The target was the ubiquitin-conjugating enzyme E2 variant 2-like protein from Haliotis.

Target sequence: MAAFMQQSQGSAEMPRGFYLLEELEQGEKGNGDGTISWGLEDEDDRHLFRWTGTIIGPPRSPFEGRIYNLRIHCGENYPDECPTMRFVTKVNLNCVDSKGVVDLKKLDDCKHKGRFCLKSILQALRKLMSHKDNCKHSQPSEGCTYN

Starting minibinder sequence: MSEEEEEEEHMRRLIGRRARFWRRFIRKALERIRESEGDDRREARRELRSIIRDFGEDVESVDNPEYRRYFWERFSELIEELLAEMEER

All structures and binding outcomes described here were predicted from modelled interfaces, and none was measured.

The first design combined Met11Ile and Arg20Glu in binder helix 1, and here the mutations raised predicted binding. Met11 had packed on target Phe18, whereas the branched Ile11 lay against target Ala3 and Phe4. Position 20 made no steady contact as either residue. Elsewhere, binder Glu7 gained a hydrogen bond to the backbone of target Met1, and binder Asp54 engaged target His47. Neither mutation could be credited alone, and both were carried forward in the current lead.

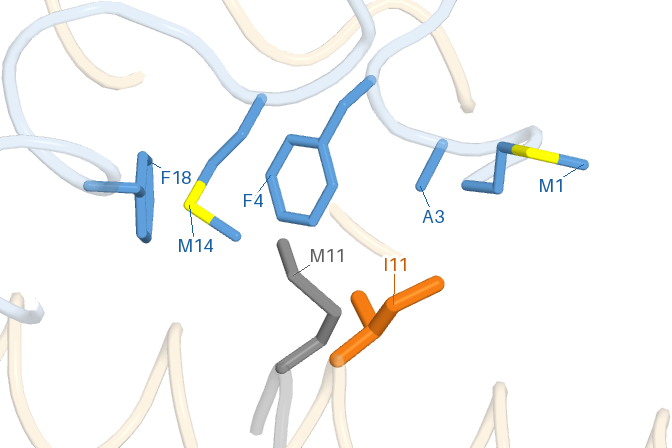
Met11Ile near target Ala3, Phe4 and Phe18, with the old side chain in gray, the new one in orange and target residues in blue. The close-ups each come from a single predicted structure, whose polar contacts are dashed; the description keeps to bonds found in a majority of the models.

With Ile11Val, Arg17Asn, Ile51Trp and Tyr67Phe in place, the binder was predicted to fall far below the current lead. Ile11 and Tyr67 had both touched target Ala3, Arg17 had formed a salt bridge with target Glu25, and Ile51 had packed on target Arg46. The variant could not be placed reliably on the target. The loss of charge at 17 and the added bulk at 51 were both plausible causes.

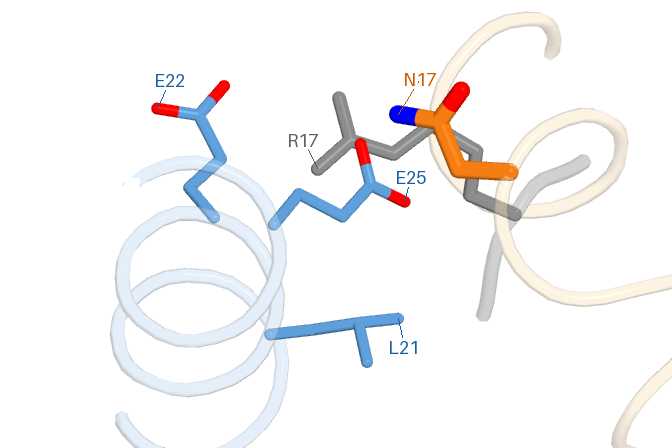
Arg17Asn near target Leu21, Glu22 and Glu25, with the variant laid onto the earlier pose.

Introduced into the current lead, Leu14Gly and Asn64Asp were a large setback for predicted binding. Leu14, in helix 1, had packed on target Phe4 and Phe18, while the loop residue Asn64 only grazed target Ala3. No dependable arrangement emerged. Removing the leucine side chain may have cost hydrophobic contact in this setting, although the added charge at 64 could also have contributed.

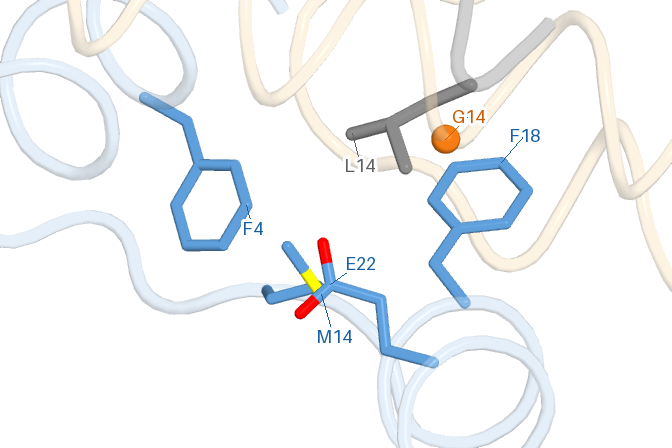
Leu14Gly near target Phe4, Met14, Phe18 and Glu22.

Ile11Tyr with Asp54Tyr sharply lowered predicted binding. Asp54, in helix 2, had made a salt bridge with target Arg46 and a hydrogen bond with target His47. Tyrosine could not supply that negative charge, and at 11 it brought a large ring where isoleucine had met target Ala3 and Phe4. The modelled complex was too uncertain to show which mattered more.

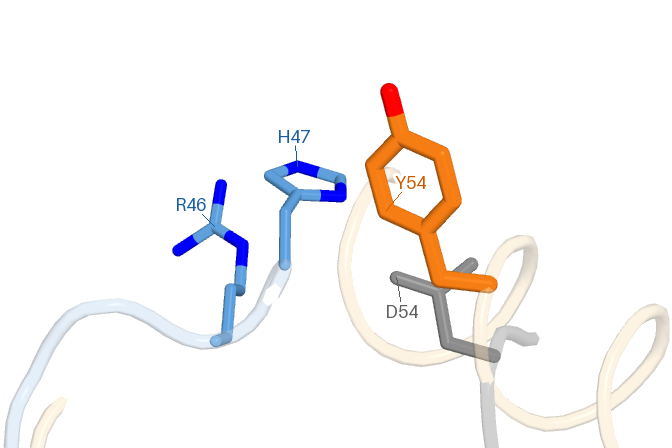
Asp54Tyr near target Arg46 and His47.

With Leu14Gly, Arg24Phe, Ile51Val and Phe71Tyr, the binder appeared to underperform the current lead by a wide margin, and its position was poorly defined. Arg24 had hydrogen-bonded to the backbone of target Glu43 and paired with target Asp44, neither of which a phenylalanine side chain could do. The other mutations altered residues that had packed on target Phe18 (Leu14 and Phe71) or Arg46 (Ile51), so no single cause could be assigned.

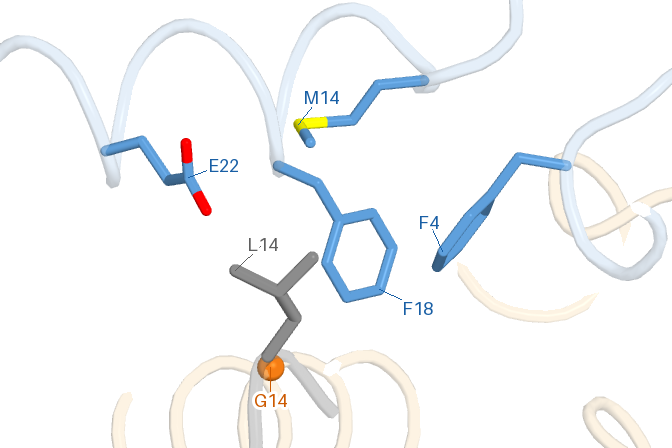
Leu14Gly near target Phe4, Phe18 and Glu22, with the variant laid onto the earlier pose.

The combination of Leu14Gly, Arg17Lys, Arg24Lys and Asp58Ser was a severe setback in the prediction. The lysines kept the positive charges that had faced target Glu25 and Asp44, but lacked arginine's broad hydrogen-bonding group. Asp58 had only brushed target Phe18. With the Leu14 side chain also gone and no trustworthy pose, the design did not establish whether lysine could replace arginine.

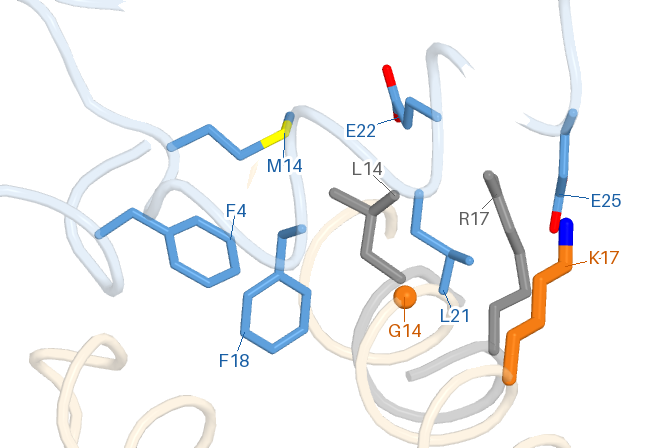
Leu14Gly and Arg17Lys near target Phe18, Leu21, Glu22 and Glu25, with the variant laid onto the earlier pose.

Ile11Met and Asp58Glu together greatly reduced predicted binding and left the placement of the binder unresolved. The first mutation restored the starting methionine where isoleucine had met target Ala3 and Phe4. The second lengthened an acidic side chain at the edge of target Phe18. These modest contact changes did not readily explain so large a drop.

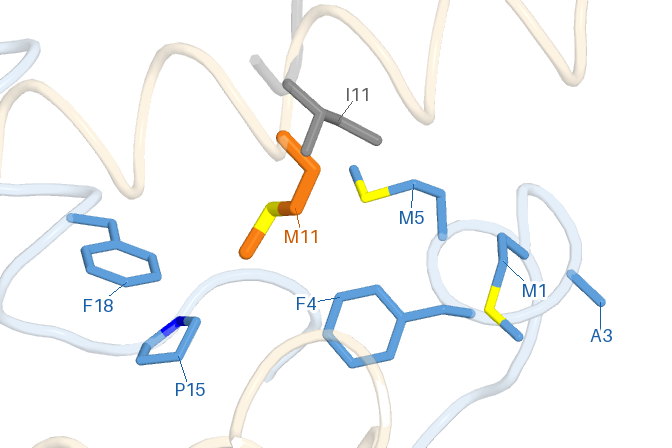
Ile11Met near target Ala3, Phe4, Met5 and Phe18.

With Arg18Leu alone, the binder was predicted to underperform the current lead. Arg18 had lain across Gly17, Phe18 and Leu21 of the target helix, making packing contacts rather than a salt bridge. Leucine was chemically reasonable for that nonpolar surface, but the model gave no secure pose in this background, and the reason remained unclear.

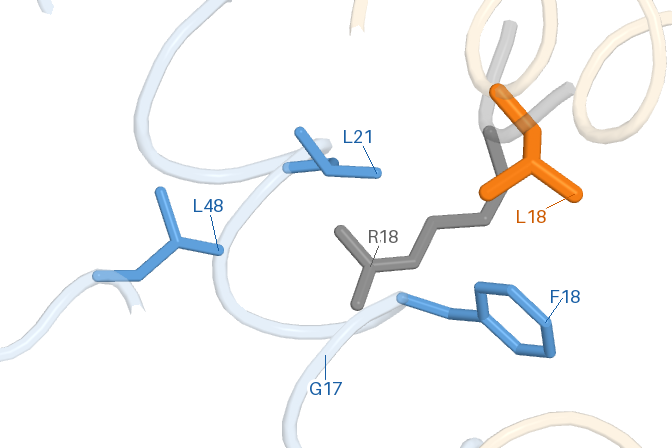
Arg18Leu near target Gly17, Phe18, Leu21 and Leu48.

Introduced together, Ile11Leu and Arg17Tyr were a major setback for computed binding. Leucine changed the branching of the side chain against target Ala3 and Phe4, and tyrosine removed the charge that had paired with target Glu25. Losing that salt bridge was a plausible cause, though the new contacts could not be determined.

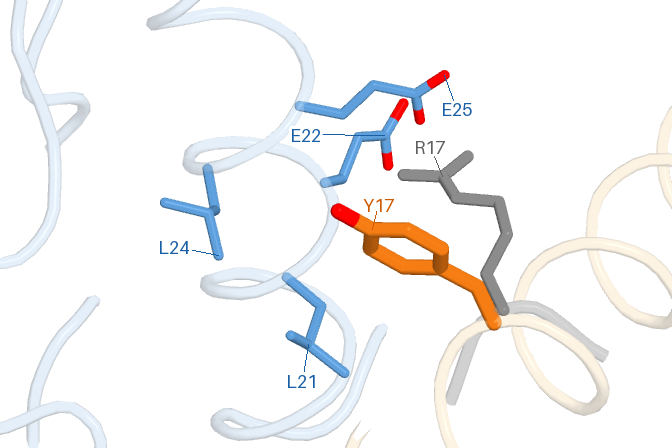
Arg17Tyr near target Leu21, Glu22, Leu24 and Glu25.

Here Phe21Leu and Asp58Met strongly lowered predicted binding. The ring of Phe21, in helix 1, had packed on Arg46 and Leu48 of a target loop, whereas Asp58 had made little contact. A flat ring may have suited that loop better than leucine, but the complex was uncertain and the mutations were not tested separately.

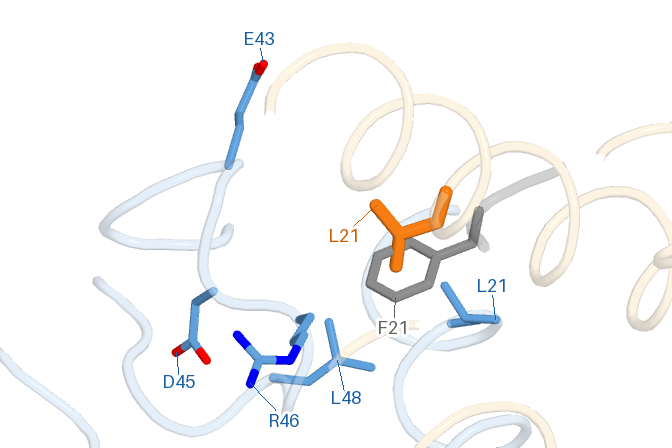
Phe21Leu near target Leu21, Arg46 and Leu48.

With Val62Lys and Asp63Asn in the loop after helix 2, the binder was expected to bind far less well than the current lead. Val62 had packed on target Phe4 and Phe18, and Asp63 on target Met5. A charged lysine was probably a poor partner for the aromatic rings, although no reliable structure supported this inference.

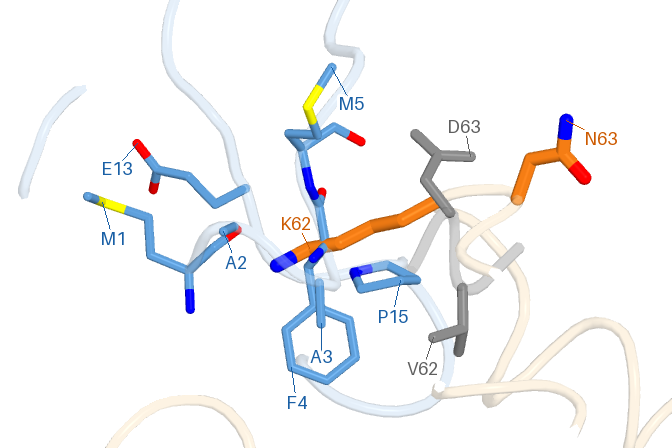
Val62Lys and Asp63Asn near target Phe4, Met5 and Glu13, with the variant laid onto the earlier pose.

Introduced alone, Ile51Glu was a large setback for predicted binding and yielded no settled pose. Ile51 had packed on target Arg46. Although glutamate offered a complementary charge, it gave up nonpolar surface and added an acid one helical turn from binder Asp54. The position seemed to need a well-fitted hydrophobic side chain more than another charge.

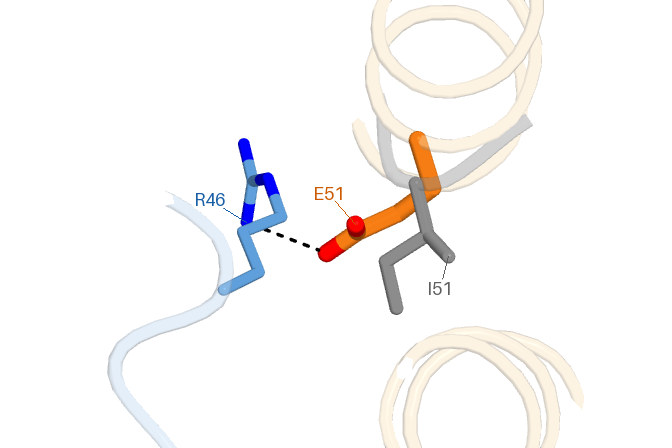
Ile51Glu near target Arg46.

The single mutation Asp54Thr also lowered predicted binding steeply, with no convincing fit to the target. Neutral threonine could not keep the salt bridge to target Arg46, and may also have disturbed the hydrogen bond to target His47. Together with the earlier tyrosine variant, this suggested that the carboxylate at 54 was important.

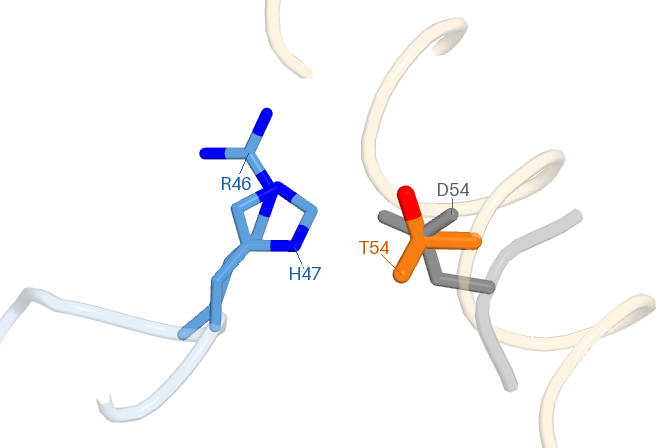
Asp54Thr near target Arg46 and His47.

With Ile79Val in helix 3, the binder was predicted to outbind the current lead. Neither side chain at 79 made steady contact with the target. Binder Lys28 gained a salt bridge to target Glu43, while binder His10 lost its hydrogen bond to target Glu22. Any effect was presumably indirect, and the contacts did not clearly account for it. This design became the current lead.

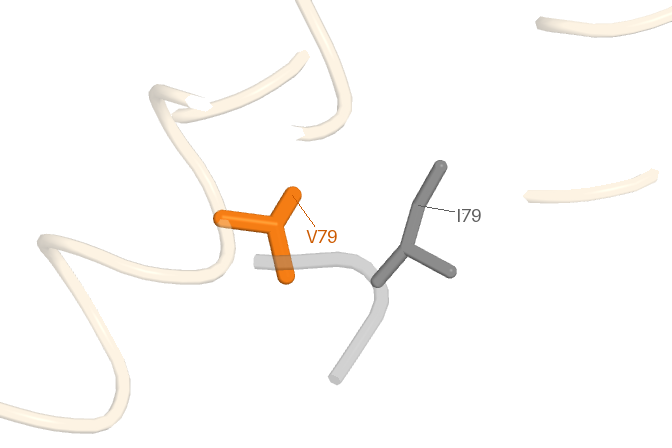
Ile79Val, with the old binder laid onto the new pose and no target residue close enough to be drawn.

Introduced into that lead, His10Arg, Leu14Gly, Arg18Leu and Phe21His were a large improvement for predicted binding. Arg10 formed a salt bridge with target Glu22, where His10 had made no steady contact. Gly14 gave up leucine's packing on target Phe4 and Glu22 and only skimmed target Phe18. Leu18 retained the contacts with target Gly17, Phe18 and Leu21. His21 kept the ring packing on target Leu21, Arg46 and Leu48, and added a hydrogen bond to that arginine's backbone.

The binder also shifted. Its Ile11 left target Phe4 and gained Met14, its Asp58 reached target Pro15, and its Arg24 formed a salt bridge with target Asp44. Contacts between binder Lys28 and target Glu43, and between binder Val62 and target Phe18, were lost. Leu14Gly and Arg18Leu had both appeared in poorer designs, so their effects seemed to depend on context, perhaps on this shifted pose. No mutation could take sole credit, and all four were carried forward.

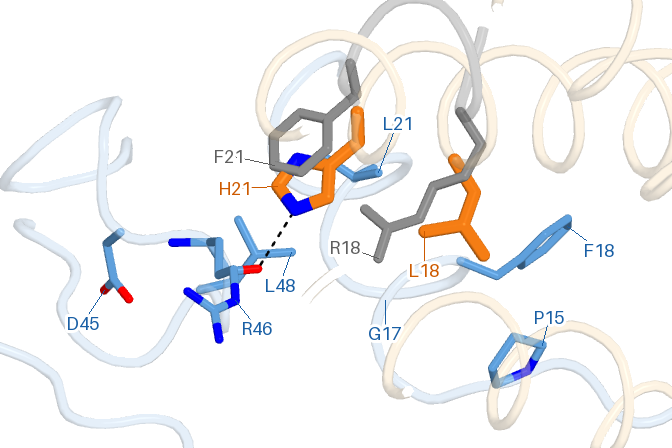
Arg18Leu and Phe21His near target Gly17, Phe18, Leu21, Arg46 and Leu48.

Here Arg10Lys, Arg17Leu, Leu18Tyr and Arg24Thr lowered predicted binding far below that of the current lead. Leu17 and Thr24 removed the charges paired with target Glu25 and Asp44, and Lys10 altered the partner of target Glu22. Tyr18 brought extra bulk where leucine had met target Gly17, Phe18 and Leu21. The lost salt bridges were likely contributors, but the binder could not be positioned with confidence.

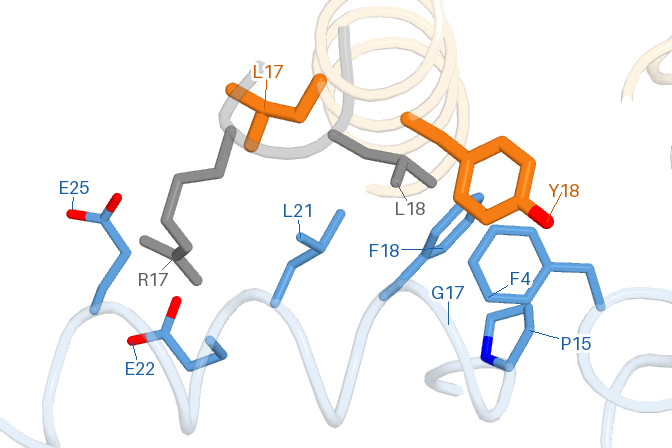
Leu18Tyr and Arg17Leu near target Gly17, Phe18, Leu21 and Glu25.

The best design overall carried His10Arg, Met11Ile, Leu14Gly, Arg18Leu, Arg20Glu, Phe21His and Ile79Val. It was predicted to bind far better than the starting design, with a confidently modelled interface.

Final sequence: MSEEEEEEERIRRGIGRLAEHWRRFIRKALERIRESEGDDRREARRELRSIIRDFGEDVESVDNPEYRRYFWERFSELVEELLAEMEER

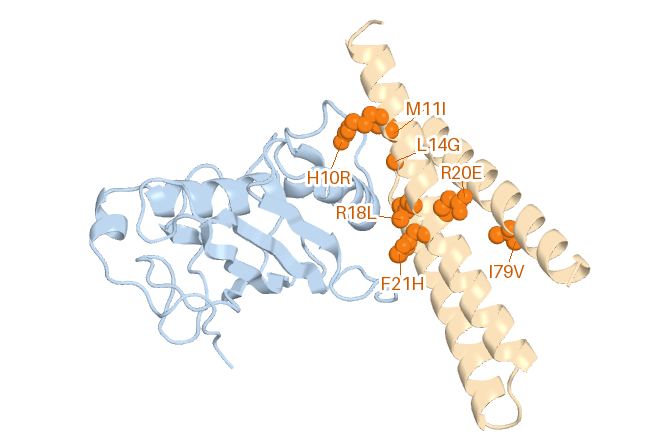
The final complex, with the target in pale blue, the binder in pale orange and side chains that differ from the start as orange spheres.

Overall, the predictions favored a binder that surrounded target Arg46 with both nonpolar and polar partners. Binder Trp22, Phe25 and Ile51 packed on it, Glu47 and Asp54 supplied negative charge, and Ser50 and His21 formed hydrogen bonds. They also favored aliphatic residues at binder positions 11, 15, 18 and 62 against the target patch of Met14, Pro15, Gly17, Phe18 and Leu21. Positive side chains met the target's acids: binder Arg10 at Glu22, Arg17 at Glu25, and Arg24 and Lys28 at Asp44.

The clearest changes to avoid, each predicted to be harmful on its own, were glutamate at binder position 51 and threonine at 54. Replacing Ile11, Arg17 or Arg24 also accompanied poorer predictions, though only in combined designs. Glycine at 14 and leucine at 18 were favored only together and alongside Arg10 and His21, in a binder already carrying Val79. Binder Asp63 remained close to the like-charged target Glu13, a possible liability that was not tested in the final pose.